# Redesigning a nanobody against holo-[acyl-carrier-protein] synthase

Oily side chains bury well, while charged ones need water or a partner. This site on holo-[acyl-carrier-protein] synthase from Bacillota mixes both kinds across helices and loops, and a nanobody must accommodate them together. All structures and binding outcomes here are computed predictions, not measurements.

Target: MNGSVGMDLAEISRIRKAMENPRFLLEFFTESERAYITARHTPEQSAAGAWAAKEAFSKAVGTGVRGWSLREVEVLHDPLGQPVLRLHGRAAQQFSDYAFSLSISHTDTMAAAVVLAEKQGGK

Starting nanobody: QVQLVESGGGLVQPGGSLRLSCAASRSTFDFYAVGWYRQAPGKERESVASHRLLSPPTYADSVKGRFTISRDNAKNTVYLQMNSLKPEDTAVYYCTTRSGRSPGPSWGQGTQVTVSS

Computed backbone of the complex, before any changes:
């Protein structure tokens, strides 16, 4: 496998506390992400997974959050309920030659996310 | 645009303490990351302390155990507590922030810290 891997762990209790201020979801998540998160039985668990995914993405690309913002890396779900990444804005432009794979898992206290970033094309 | 104003610098003797403040023009809760950098004469700007939202702070090895970054969201202020200061800590200290919507950091104008006898 020719790729860079990033991983992150998010404490669900810390996400729950951050969500007490509605600016947290507004600042870091798109309308589509917020709609999904708030419709879940356990919104803080879904938010923690998405947060961990955005952080794992920044680690996988190796640049950190530079030249783009976390809202530009969306965590969406396909028809089977699997999490997928969608980039837009500057992130889409900067990483246009990449393919990404995402997996999210939870316990009662932690969300974990792993992102594989594979640079395509341009060779 | 976020405006950042640093204060609290000055002249201090070795072993002394200073607390730097960085007043922000908007809520510090919106910041994905806050940090302090420093630049000594003739040297490149280096990271001193960084604090990403929902993560533990990180520090340069040269300041671990002596410096502490913190935020006060009620006052829209980021702090750097500097203890056990050494002459090699002499530099201009810059506050930096990133929001969840901004592609890059915002910087303050800097505050001078001089550690000398």
């Amino acid at each position: 496998m020719n790729g860079s891997v990033g991983m992150d762990l998010a404490e669900i209790s810390r996400i729950r506390k951050a969500m007490e201020n509605p600016r947290f979801l507004l600042e870091f998540f798109t309308e589509s992400e917020r709609a999904y998160i708030t419709a879940r039985h356990t919104p803080e668990q879904s938010a923690a997974g998405a947060w961990a995914a955005k952080e794992a993405f920044s680690k996988a690309v190796g640049t950190g959050v530079r030249g783009w913002s976390l809202r530009e890396v969306e965590v969406l779900h396909d028809p089977l309920g699997q999490p997928v990444l969608r980039l837009h804005g500057r992130a889409a432009q900067q990483f246009s030659d990449y393919a990404f794979s995402l997996s999210i898992s939870h316990t009662d206290t932690m969300a974990a996310a792993v992102v594989l970033a594979e640079k395509q094309g341009g060779k | 645009q976020v405006q950042l104003v640093e204060s609290g610098g000055g002249l201090v003797q070795p072993g002394g303490s200073l607390r730097l403040s960085c007043a922000a023009s908007r809520s510090t809760f919106d910041f994905y990351a806050v940090g302090w950098y420093r630049q000594a004469p003739g040297k490149e700007r280096e990271s001193v302390a960084s604090h990403r939202l929902l993560s533990p702070p990180t520090y340069a090895d040269s300041v671990k155990g002596r410096f502490t970054i913190s935020r006060d969201n009620a006052k829209n202020t980021v702090y750097l507590q500097m203890n056990s200061l050494k002459p090699e800590d002499t530099a201009v200290y810059y506050c930096t922030t990133r929001s969840g919507r901004s592609p890059g950091p915002s910087w303050g104008q800097g505050t001078q810290v001089t550690v000398s006898s």

Numbering runs sequentially along each chain, without an antibody scheme. Each variant changes the template, meaning the best binder so far, and is compared with it.

## 1. F29L and R101P

Is binding lower or higher after F29L and R101P?

Prediction: Far lower, with no reliable pose. In the template, F29 in CDR1 rests on target A18, N21 and F24, while R101 in CDR3 forms a salt bridge with target E27. Leucine shrinks the ring and proline removes the charge; either could be responsible.

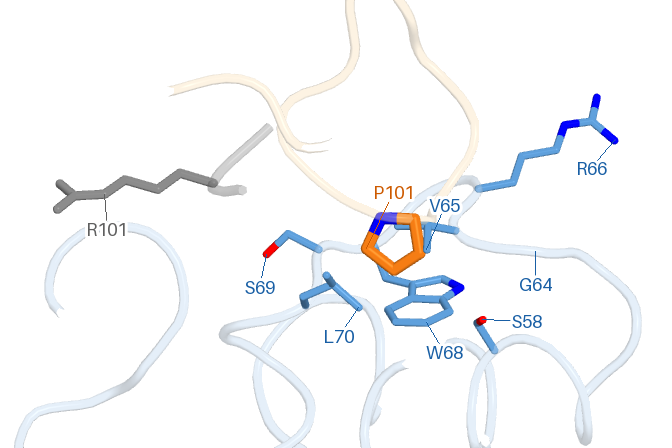
R101P is overlaid on the earlier pose near target V65, W68 and L70, with the old side chain gray, the new orange and target residues blue. Dashes in these pictures mark polar contacts in a single prediction; the text counts only contacts that most of the models share.

## 2. L54K

Does the L54K variant bind better or worse?

Prediction: Much worse, and the model cannot place it confidently. L54 in CDR2 nestles against target R14, I15, F24 and W51. Lysine probably brings an unwelcome positive charge into this oily pocket beside an arginine.

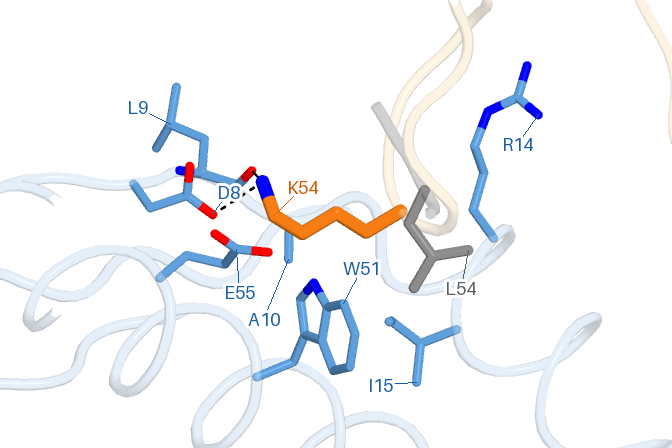
L54K is shown with target R14, I15, W51 and E55.

## 3. F29I and G104E

How do F29I and G104E affect the bound state?

Prediction: They stabilise it, giving a new template. I29 keeps target N21 and trades A18 and F24 for R23. In CDR3, where G104 had no lasting contact, glutamate pairs with target R90, and binder G100 and R101 gain backbone hydrogen bonds. This variant alone cannot divide the credit.

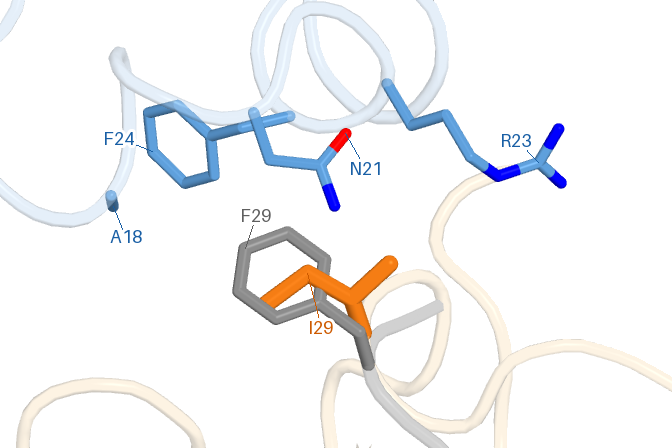
F29I is shown with target A18, N21, R23 and F24.

## 4. L53E and P103R

Do L53E and P103R lower or raise binding?

Prediction: They lower it sharply, leaving no dependable pose. L53 in CDR2 lies against target F24, F28 and W51, and P103 in CDR3 against target G67, W68 and R90. Burying glutamate among aromatic rings could be costly, as could putting arginine beside arginine.

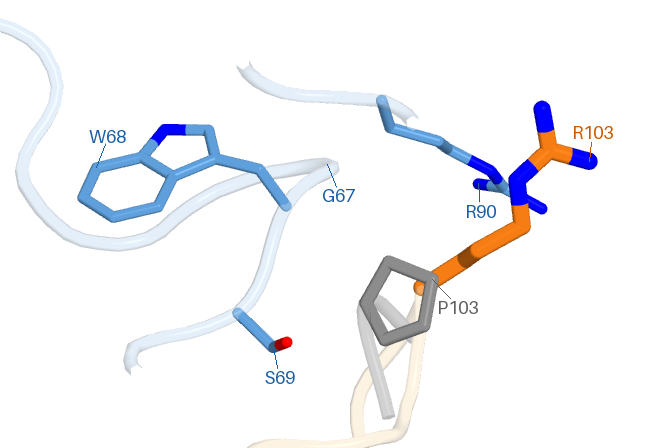
P103R is overlaid on the earlier pose near target G67, W68 and R90.

## 5. E104G

Is E104G a better or worse binder than the template?

Prediction: Worse. Restoring glycine removes the salt bridge to target R90, and binder G100 and R101 lose backbone hydrogen bonds to target S69 and R71. This isolates a contribution from E104, which seems to steady the loop.

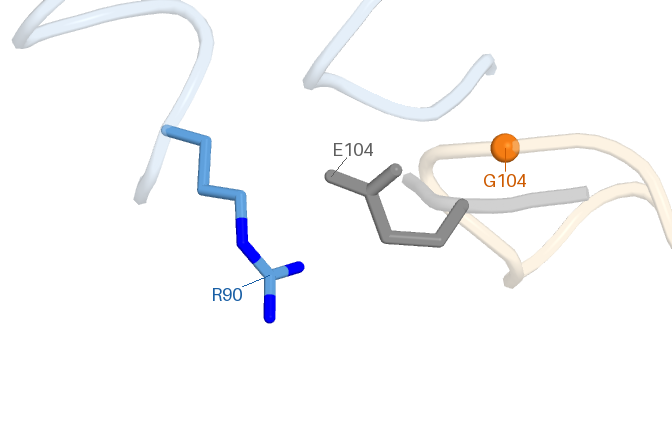
E104G is shown with target R90.

## 6. R26S and R101E

What do R26S and R101E do to the bound state?

Prediction: They destabilise it. R26 in CDR1 and R101 both pair with target E27, and both bridges disappear. E101 instead pairs with target R71, previously a like-charged neighbour. That apparently cannot offset the losses, which include CDR3 backbone hydrogen bonds.

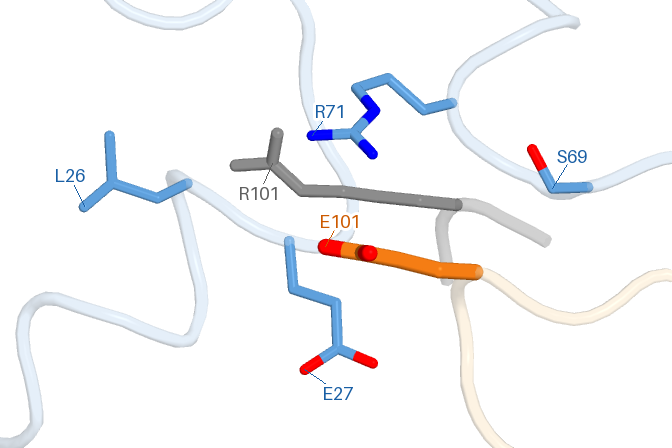
R101E is shown with target L26, E27, S69 and R71.

## 7. D30S and G100A

Is binding lower or higher with D30S and G100A?

Prediction: Essentially the same, so the template stays. Serine in CDR1 gives up D30's bridge to target R23 but removes a negative charge near target E27. Alanine exchanges G100's backbone hydrogen bonds for packing on target E27 and F28. Gains and losses may cancel.

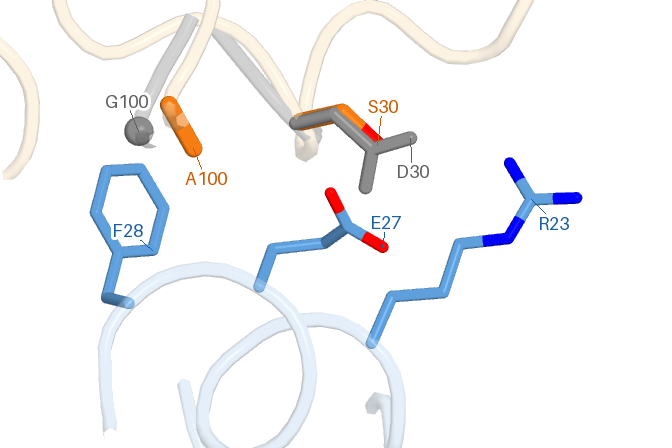
G100A and D30S are shown with target R23, E27 and F28.

## 8. L54F

Would L54F bind better or worse?

Prediction: Better, and it becomes the template. Phenylalanine keeps leucine's partners, reaches target A18 and adds a backbone hydrogen bond to target R14. The larger nonpolar ring probably fills the pocket more fully, although binder L53 loses touch with target F24.

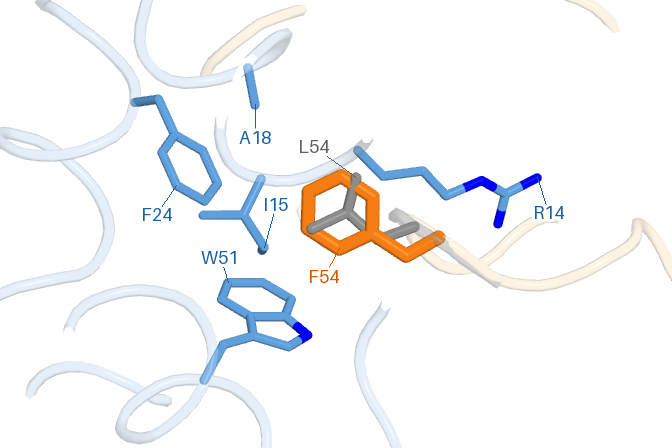
L54F is shown with target R14, I15, A18, F24 and W51.

## 9. F54H

How does the bound state respond to F54H?

Prediction: It is greatly destabilised, with no trustworthy pose. Histidine is aromatic too, but smaller and more polar. Phenylalanine's pocket, lined by target I15, F24 and W51, probably offers little to satisfy its nitrogens.

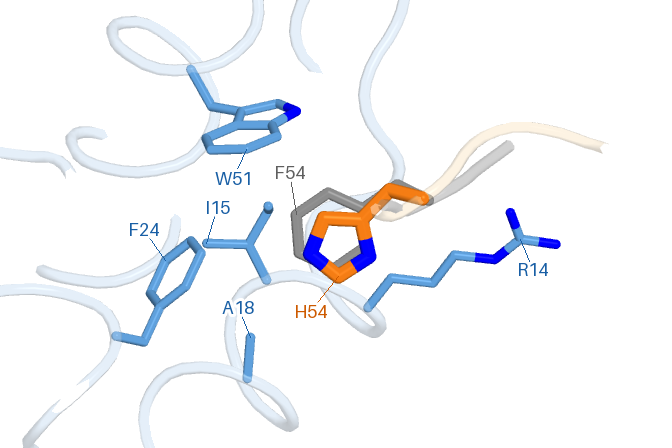
F54H is shown with target R14, I15, A18, F24 and W51.

## 10. D30N and P103L

Does binding fall or rise with D30N and P103L?

Prediction: It falls. N30 still touches target R23 but loses the salt bridge, while L103 keeps proline's contacts. Nearby, CDR3 swaps hydrogen bonds to target S69 and R71 for others to E27 and L70. Losing proline's rigidity may contribute, though neither change is tested alone.

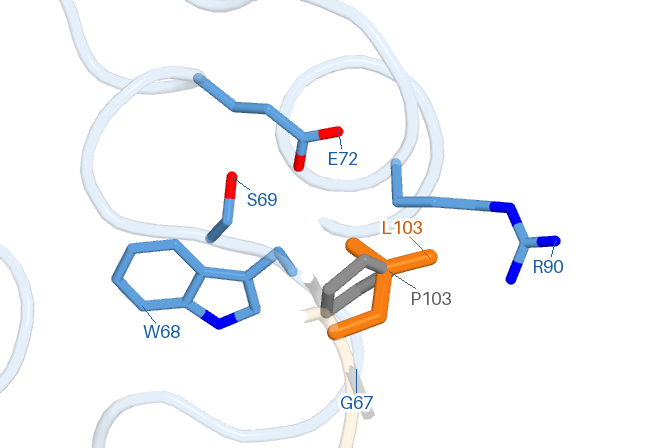
P103L is shown with target G67, W68 and R90.

## 11. D30F and R98K

Do D30F and R98K make a better or worse binder?

Prediction: Better, and both enter the template. In CDR3, R98's hydrogen bond to the target V65 backbone gives way to K98 packing on V65 and bonding to the W68 backbone. F30 loses the bridge to target R23 and only grazes N21, but binder F31 now settles onto target A18, N21 and R23. Binder R26, I29 and Y32 shed contacts. The gain could come from either loop.

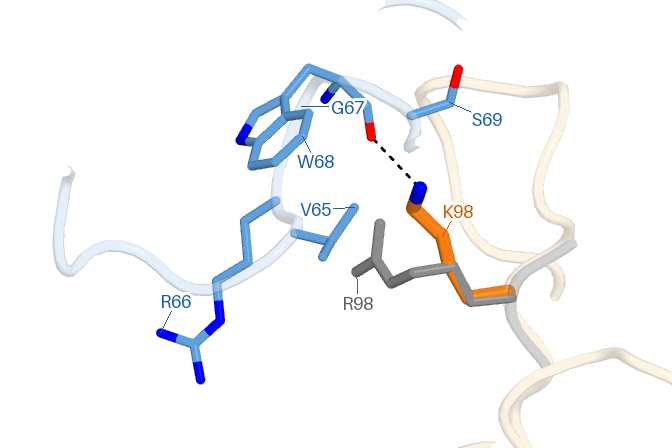
R98K is shown with target V65, G67 and W68.

## 12. S55G

What is the impact of S55G on the bound state?

Prediction: It is strongly destabilised. Both serine and glycine merely brush target R14, so direct contacts explain little. Binder F54 loses its backbone hydrogen bond to that arginine, suggesting that glycine loosens CDR2.

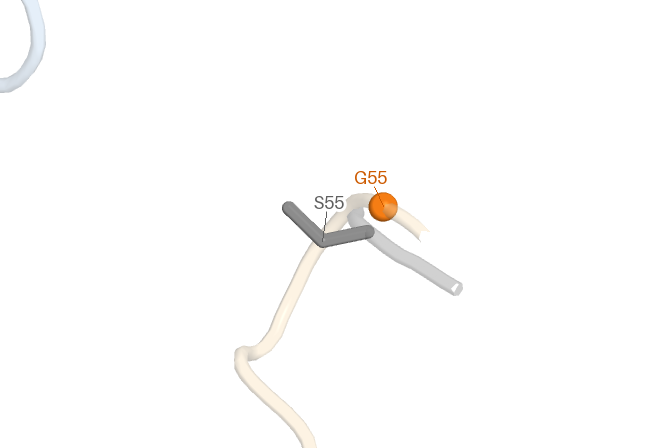
S55G is shown with no target residue near enough to draw.

## 13. Y32R

Is binding lower or higher after Y32R?

Prediction: Far lower. Y32 in CDR1 leans on target E27, whereas arginine reaches among target F28, W51, V65 and L70 to pair with E55. Despite these additions, binder F31 loses target A18, N21 and R23. That rearrangement and the partly buried charge may outweigh the bridge.

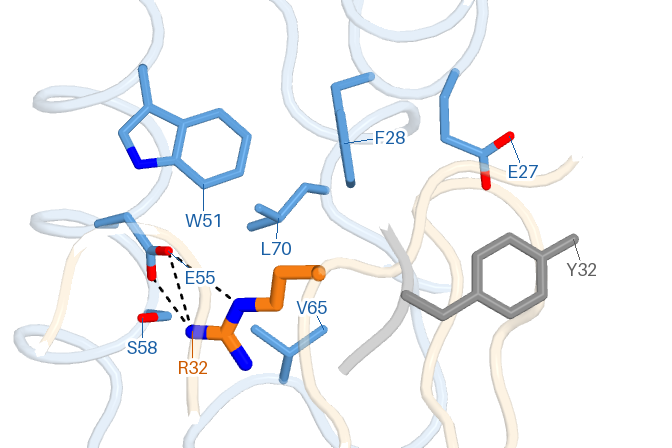
Y32R is shown with target F28, W51, E55, V65 and L70.

## 14. Y32I

Does Y32I bind better or worse than the template?

Prediction: Worse. Isoleucine leaves target E27 for W51 and L70. Again binder F31 loses contacts while F30 moves onto target F24 and F28. This happens without a new charge, suggesting that tyrosine helps maintain CDR1's arrangement.

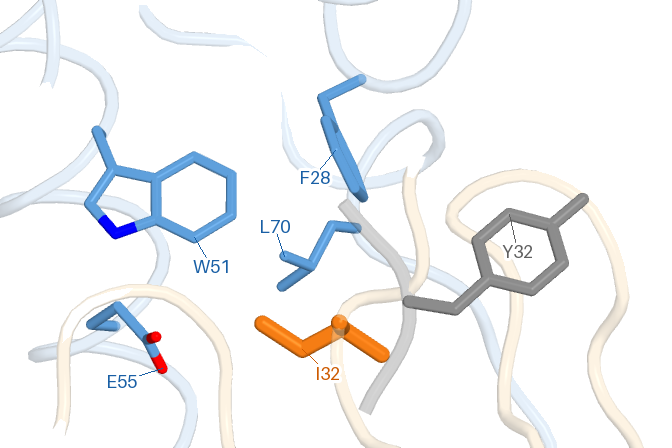
Y32I is shown near target F28, W51 and L70, with the old binder overlaid on the new pose.

## 15. A33S and S102E

How do A33S and S102E affect the bound state?

Prediction: It is essentially unaltered, and neither is kept. Position 33 in CDR1 makes no lasting contact either way, and position 102 in CDR3 only skims target W68 and S69. Both probably lie too far outside the interface to matter.

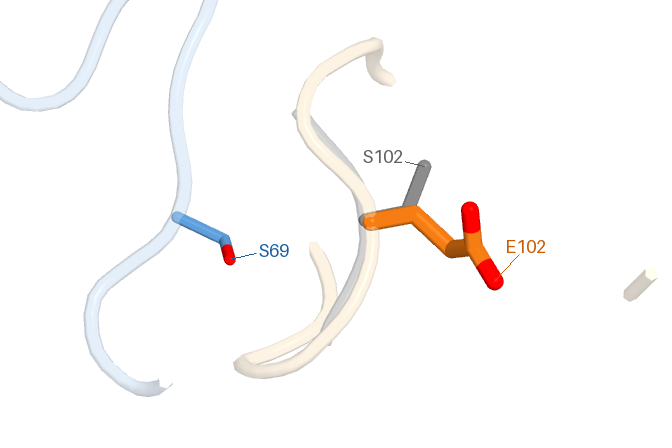
S102E is shown with target S69.

## 16. T28V and F54Y

Do T28V and F54Y lower or raise binding?

Prediction: They lower it greatly. Valine lacks the hydroxyl that lets T28 in CDR1 hydrogen-bond to target R23. Tyrosine keeps target I15 and W51 but loses R14, A18 and F24, and binder F31 sheds contacts too. An added hydroxyl may suit the pocket poorly, but the changes cannot be separated.

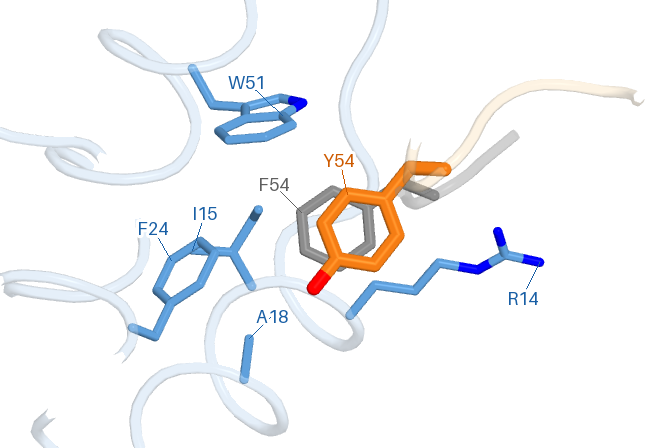
F54Y is shown with target R14, I15, A18, F24 and W51.

## What this target wants

The best design is variant 11, carrying F29I, D30F, L54F, R98K and G104E. It has a confidently modelled interface and is predicted to bind far better than the start.

Final nanobody: QVQLVESGGGLVQPGGSLRLSCAASRSTIFFYAVGWYRQAPGKERESVASHRLFSPPTYADSVKGRFTISRDNAKNTVYLQMNSLKPEDTAVYYCTTKSGRSPEPSWGQGTQVTVSS

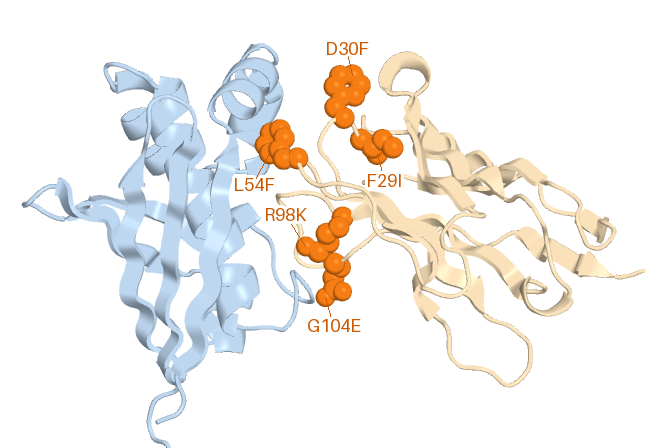
The final complex shows the target in pale blue, the binder in pale orange and side chains that differ from the start as orange spheres.

The predictions favor a nonpolar CDR2 tip, with binder L53 and especially F54 against target F24 and W51, supported by S55. Binder R52 pairs with target E55 at the edge, though it is never varied.

In CDR3, they favor an acidic residue at 104 facing target R90. Evidence for K98, R101 beside target E27 and P103 against target W68 comes only from paired changes. In CDR1, they favor keeping Y32, with F31 packed on the target and T28 bonded to target R23.

The models argue against charged or polar side chains at binder position 54, glycine at 55, and arginine or isoleucine at 32. A new salt bridge does not guarantee better predicted binding when neighbouring contacts are lost.